Q: The target is an animal peptidyl-tRNA hydrolase, with this sequence: MLPRVVGSSSSSSCSSSMAAPGSGGGSRLLVQYVVVRSDLLHSLSWPLGAVITQACHAATAAIHLHYSDPDTQEYLTHLDTMHKVVLQAPDETCLSSLSATLSEKGIAHKLWMEQPENIATCLALKPYPKETVQPFLKKLKLFK

The starting minibinder is: SRLERIRRMGRRMLILAGYAALILNEDNIRDLERDLREVIRLREELGSDDPELIAIIREGRRMIAELREEYDRQQAAQ

Where does it sit?

A: On a hydrophobic patch around target V31, Y33 and V85, and along the target's lysine-rich end, from Q134 to K144. All structures and binding outcomes here are computed; none is measured.

Q: Binder N28, in helix 2, rests against target L142. What does N28K do?

A: The modelled interface deteriorates sharply, leaving no reliable pose. Target K141 and K144 probably repel the added positive charge.

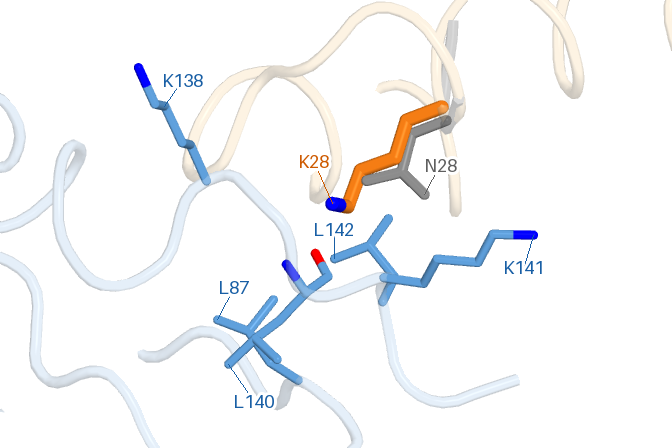
N28K near target K141 and L142, with the old side chain gray, the new one orange and target residues blue. The close-ups each come from a single predicted structure, whose polar contacts are dashed; the text follows the consensus of the predictions, so the two can differ.

Q: And N28Q, at that same contact with L142?

A: It ranks lower, with no dependable pose. Glutamine keeps the amide, so its extra length may be the difficulty.

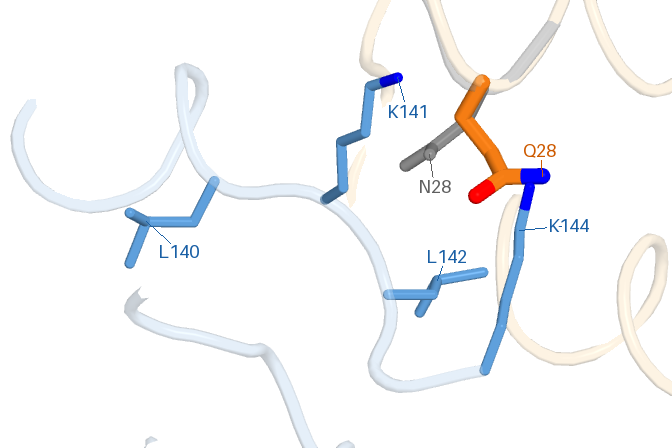
N28Q beside target K141, L142 and K144.

Q: Next is L16I/N25D/M63D. L16 touches target K144, loop residue N25 hydrogen-bonds to the target's K138 backbone, and M63 has no steady contact.

A: Predicted binding is greatly reduced, and the placement becomes uncertain. Aspartate cannot donate asparagine's hydrogen bond, though any of the three could be responsible.

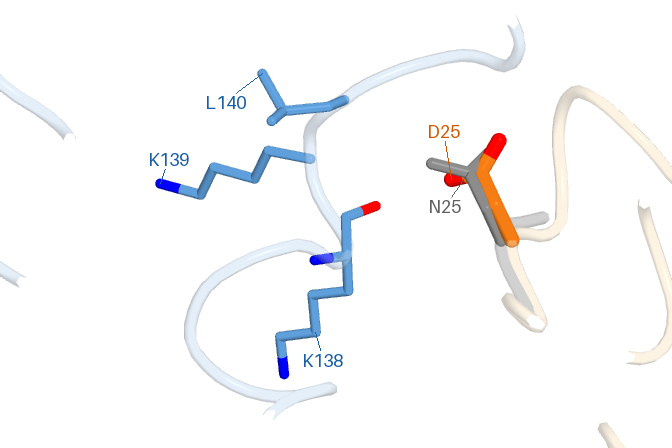
N25D with target K138, K139 and L140.

Q: What about N25W alone, at that backbone bond?

A: It ranks far lower, without a credible pose. A bulky ring probably cannot replace a small amide against the target's main chain.

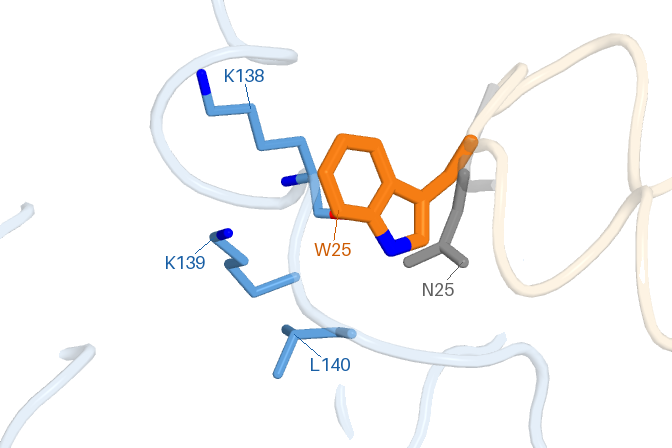
N25W beside target K138 through L140.

Q: Y19, in helix 1, lies against target V85 and L142. How does Y19I fare?

A: It is less likely to bind, by the model. I19 keeps both contacts, while the binder shifts and its I23 reaches target L87. The shorter, branched side chain may fill the space less well.

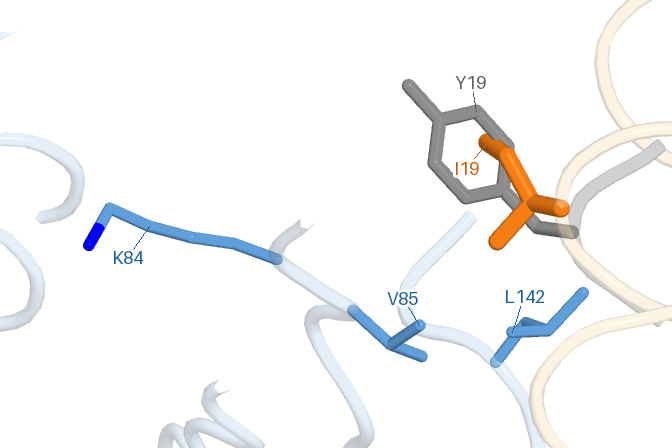
Y19I with target V85 and L142.

Q: Take R12I/Y19M/N28S/Q74Y. Besides the Y19 and N28 contacts, R12 grazes target K144 and Q74 grazes target Q134.

A: The modelled interface deteriorates badly, and no pose is trustworthy. Losing the aromatic ring may contribute, but the substitutions cannot be separated.

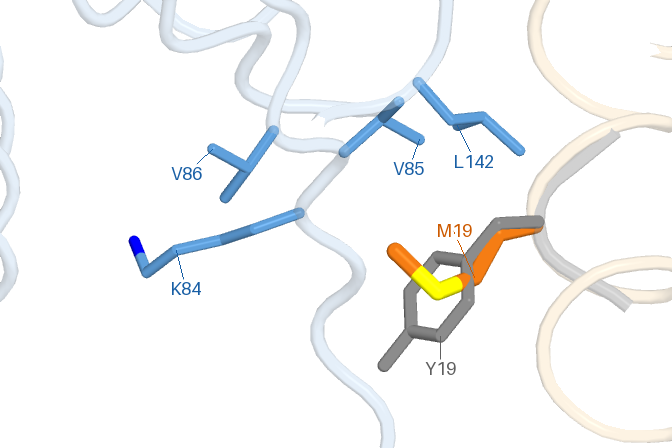
Y19M near target K84, V85 and L142.

Q: What does N28D do at the contact with target L142?

A: Predicted binding is improved, and this becomes the incumbent. In a shifted pose, D28 packs against target K141 and L142, hydrogen-bonds to the L142 backbone and forms a salt bridge with K144. It apparently combines asparagine's size with a charge suited to the lysines.

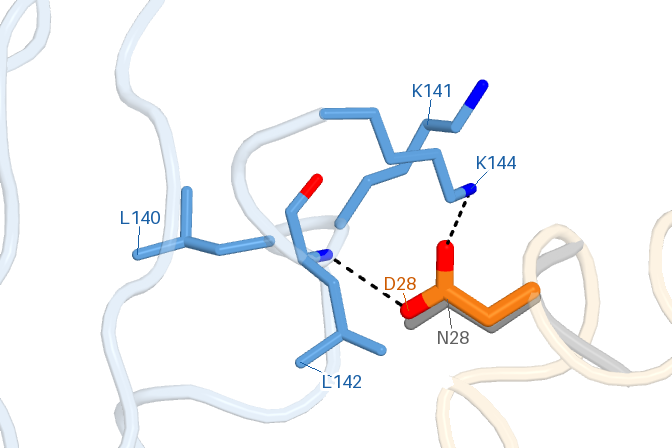
N28D among target L140, K141, L142 and K144.

Q: Now Y19R/L22V/D27E. Y19 covers target V85 and L142, and D27 meets target K141. L22 touches target P21, V31 and V85, with a backbone bond to Y33.

A: This ranks far below the incumbent, with no settled pose. Adding charge and shortening a side chain on the hydrophobic patch could both hurt.

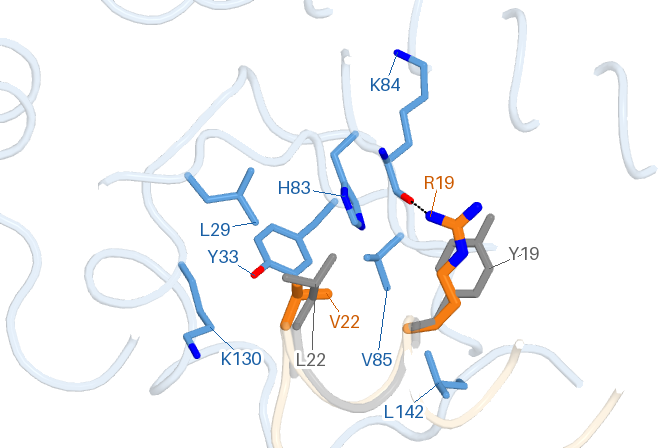
Y19R and L22V near target Y33, H83, V85 and L142.

Q: In I15H/L16M/L24N/D28K, the first three positions only brush the target, while D28 holds the salt bridge to target K144.

A: Predicted binding is heavily reduced, and no convincing pose remains. Lysine at 28 is the main suspect, given its earlier result alone.

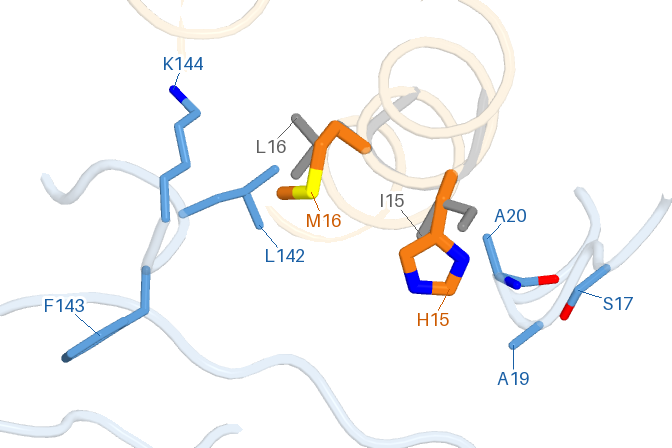
I15H and L16M near target S17, L142 and K144.

Q: E70, in helix 3, has no steady target contact. What follows from E70W?

A: The design is much less likely to bind, by the model, and its placement is unresolved. The contacts do not explain why.

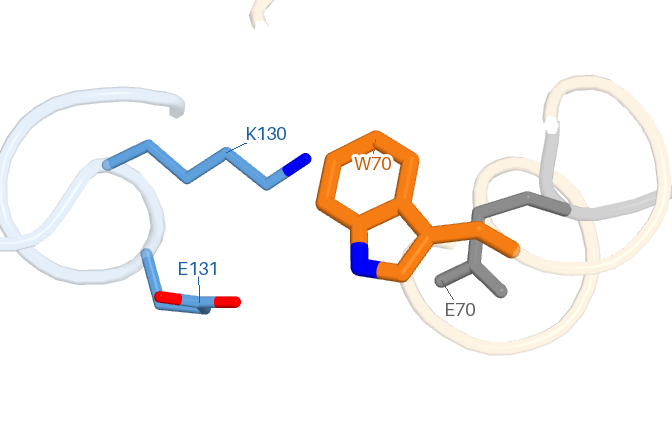
E70W beside target K130 and E131.

Q: Consider L14Y/I15N/D28S/D31P. L14 has no stable contact, I15 skims target S17, and both aspartates pair with target K144.

A: The modelled interface deteriorates severely, with no reliable pose. Both salt-bridging groups are gone and proline may disrupt helix 2, though neither effect is isolated.

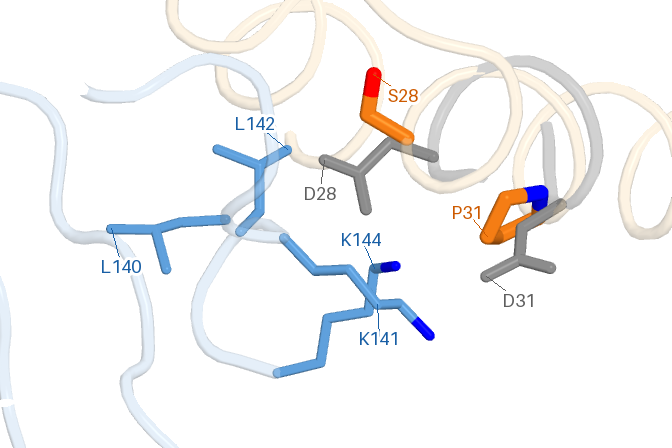
D28S and D31P with target K141, L142 and K144.

Q: A21 hydrogen-bonds through its backbone to target K130. What about A21R?

A: Predicted binding is essentially unchanged, so the incumbent stays. The bond survives a shift in pose, presumably because it needs no particular side chain.

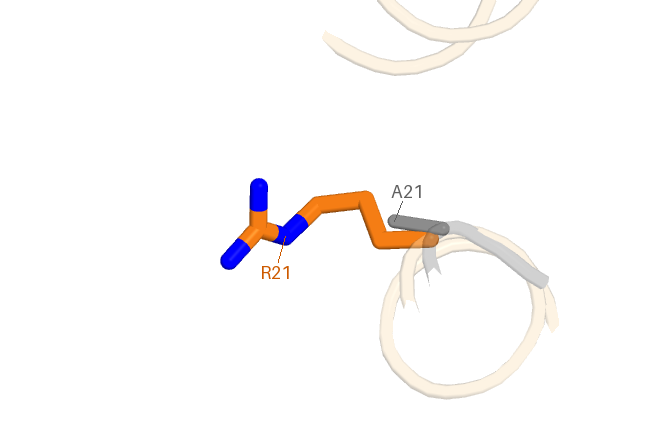
A21R, with no target residue close enough to draw.

Q: Next comes L24P/L67I/E70W. Loop residue L24 barely reaches target Q134, and the other two lack steady contacts.

A: It ranks higher and becomes the incumbent. The binder shifts, P24's backbone bonds to target Q134, and W70 lies against target K130, E131 and Q134. I67 makes no steady contact. Since E70W alone ranks far lower, context matters: proline may shape the loop so that the ring fits, but L67I could also contribute.

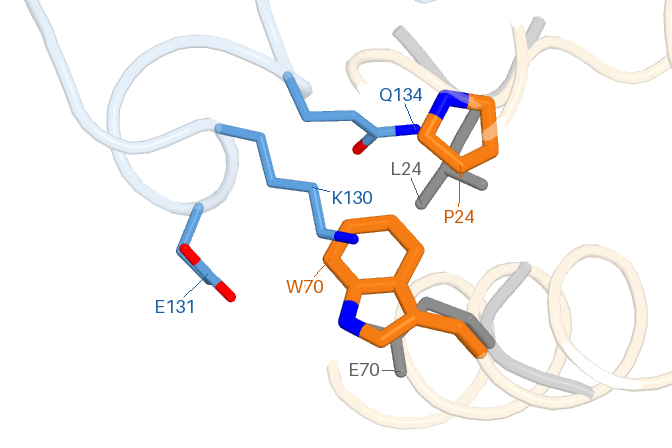
L24P and E70W with target K130, E131 and Q134.

Q: Loop residue I23 now contacts target Y33, L87, Q134 and L137. What does I23A do?

A: The modelled interface improves, and alanine is carried forward. A23 packs only against target Y33, so the contacts do not explain the gain. Perhaps less bulk lets the loop settle more easily.

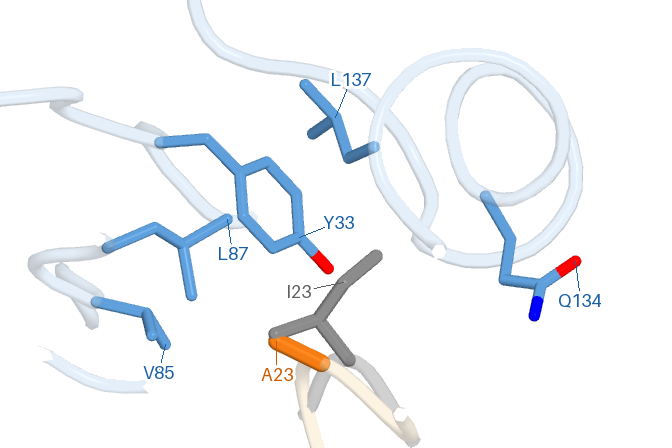
I23A among target Y33, L87, Q134 and L137.

Q: Then I15V/L16W/V39I/Y71N. L16 touches target K144, Y71 grazes target Q134, and the others have no lasting contact.

A: This is more likely to bind, by the model, and all four are kept. W16 spans target L142 and K144, while the other positions gain no contacts. The broad ring plausibly covers more nonpolar surface, though this step cannot assign it the credit.

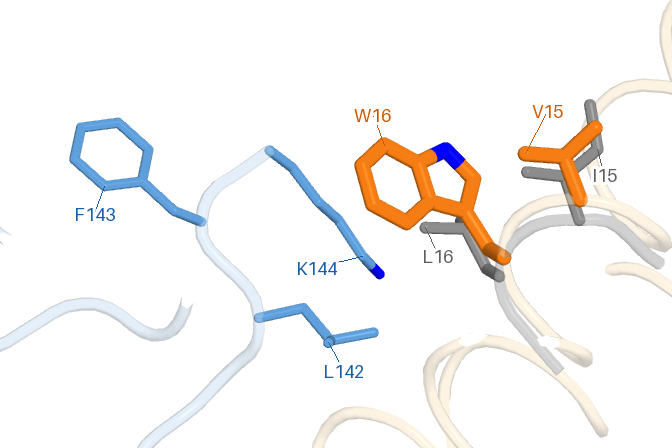
I15V and L16W near target L142, F143 and K144.

Q: What of A21S, at the backbone bond to target K130?

A: It ranks about level, and the incumbent keeps alanine. The bond persists, again suggesting that the side chain matters little.

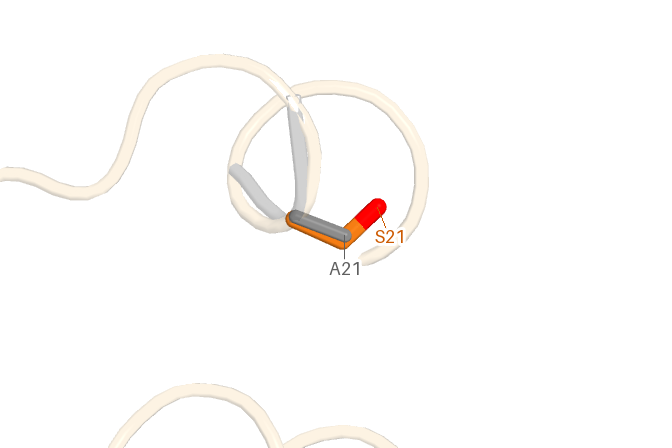
A21S, with no target residue within drawing range.

Q: Now L22M/A23H/D28V/N71H. L22 sits on target V31, H83 and V85 and bonds to Y33, D28 pairs with target K144, and A23 and N71 touch only lightly.

A: Predicted binding is sharply reduced, with no dependable pose. Losing the charge at 28 and crowding position 23 are both possible causes.

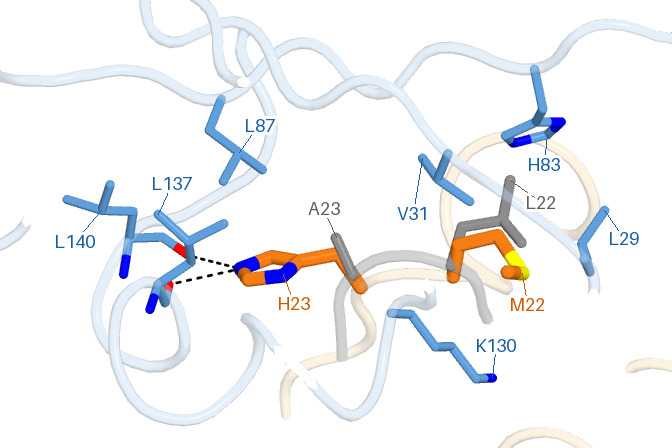
L22M and A23H near target V31, H83, L87 and L137.

Q: And D28N alone, where the aspartate engages target K141, L142 and K144?

A: It ranks far lower. N28 keeps the packing and backbone bond with target L142, but loses K141 and the salt bridge. Binder D31's bridge to K144 disappears too. As the two side chains are nearly the same size, charge is the likely difference.

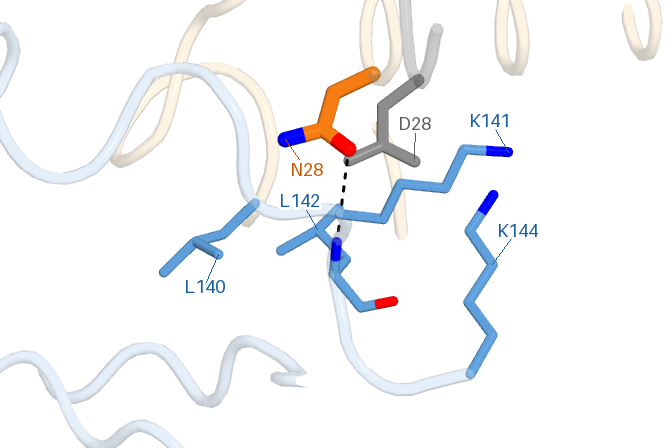
D28N beside target K141, L142 and K144.

Q: Which design is best overall?

A: The one carrying I15V/L16W/I23A/L24P/N28D/V39I/L67I/E70W/Y71N. It ranks far above the start, with a confidently predicted interface. Its sequence is: SRLERIRRMGRRMLVWAGYAALAPNEDDIRDLERDLREIIRLREELGSDDPELIAIIREGRRMIAEIREWNDRQQAAQ

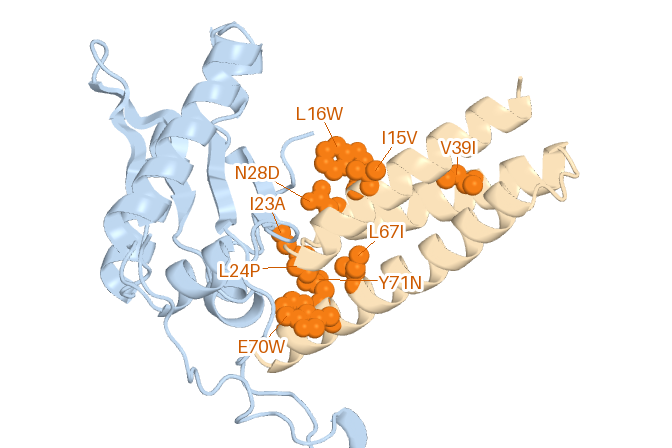
The final complex, with the target pale blue, the binder pale orange and side chains differing from the start as orange spheres.

Q: What does this target want from a binder?

A: The predictions favor short acidic side chains along its lysine-rich tail. The clearest case is binder D28, flanked by D27 against target K141 and D31 against K144. They also favor nonpolar cover for the target's V31, V85 and L142, supplied by aromatic Y19 and by L22, with W16 reaching over L142 and K144.

In the binder's loop, they favor a small residue at 23 and asparagine at 25, which bonds to the backbone of target K138 and L140. W70 against target K130 and Q134 is favored only in the company of P24 and I67, while position 21 tolerates alanine, serine or arginine.

The predictions argue against lysine or a neutral amide at 28, a bulky ring at 25, isoleucine in place of Y19, and tryptophan introduced at 70 on its own.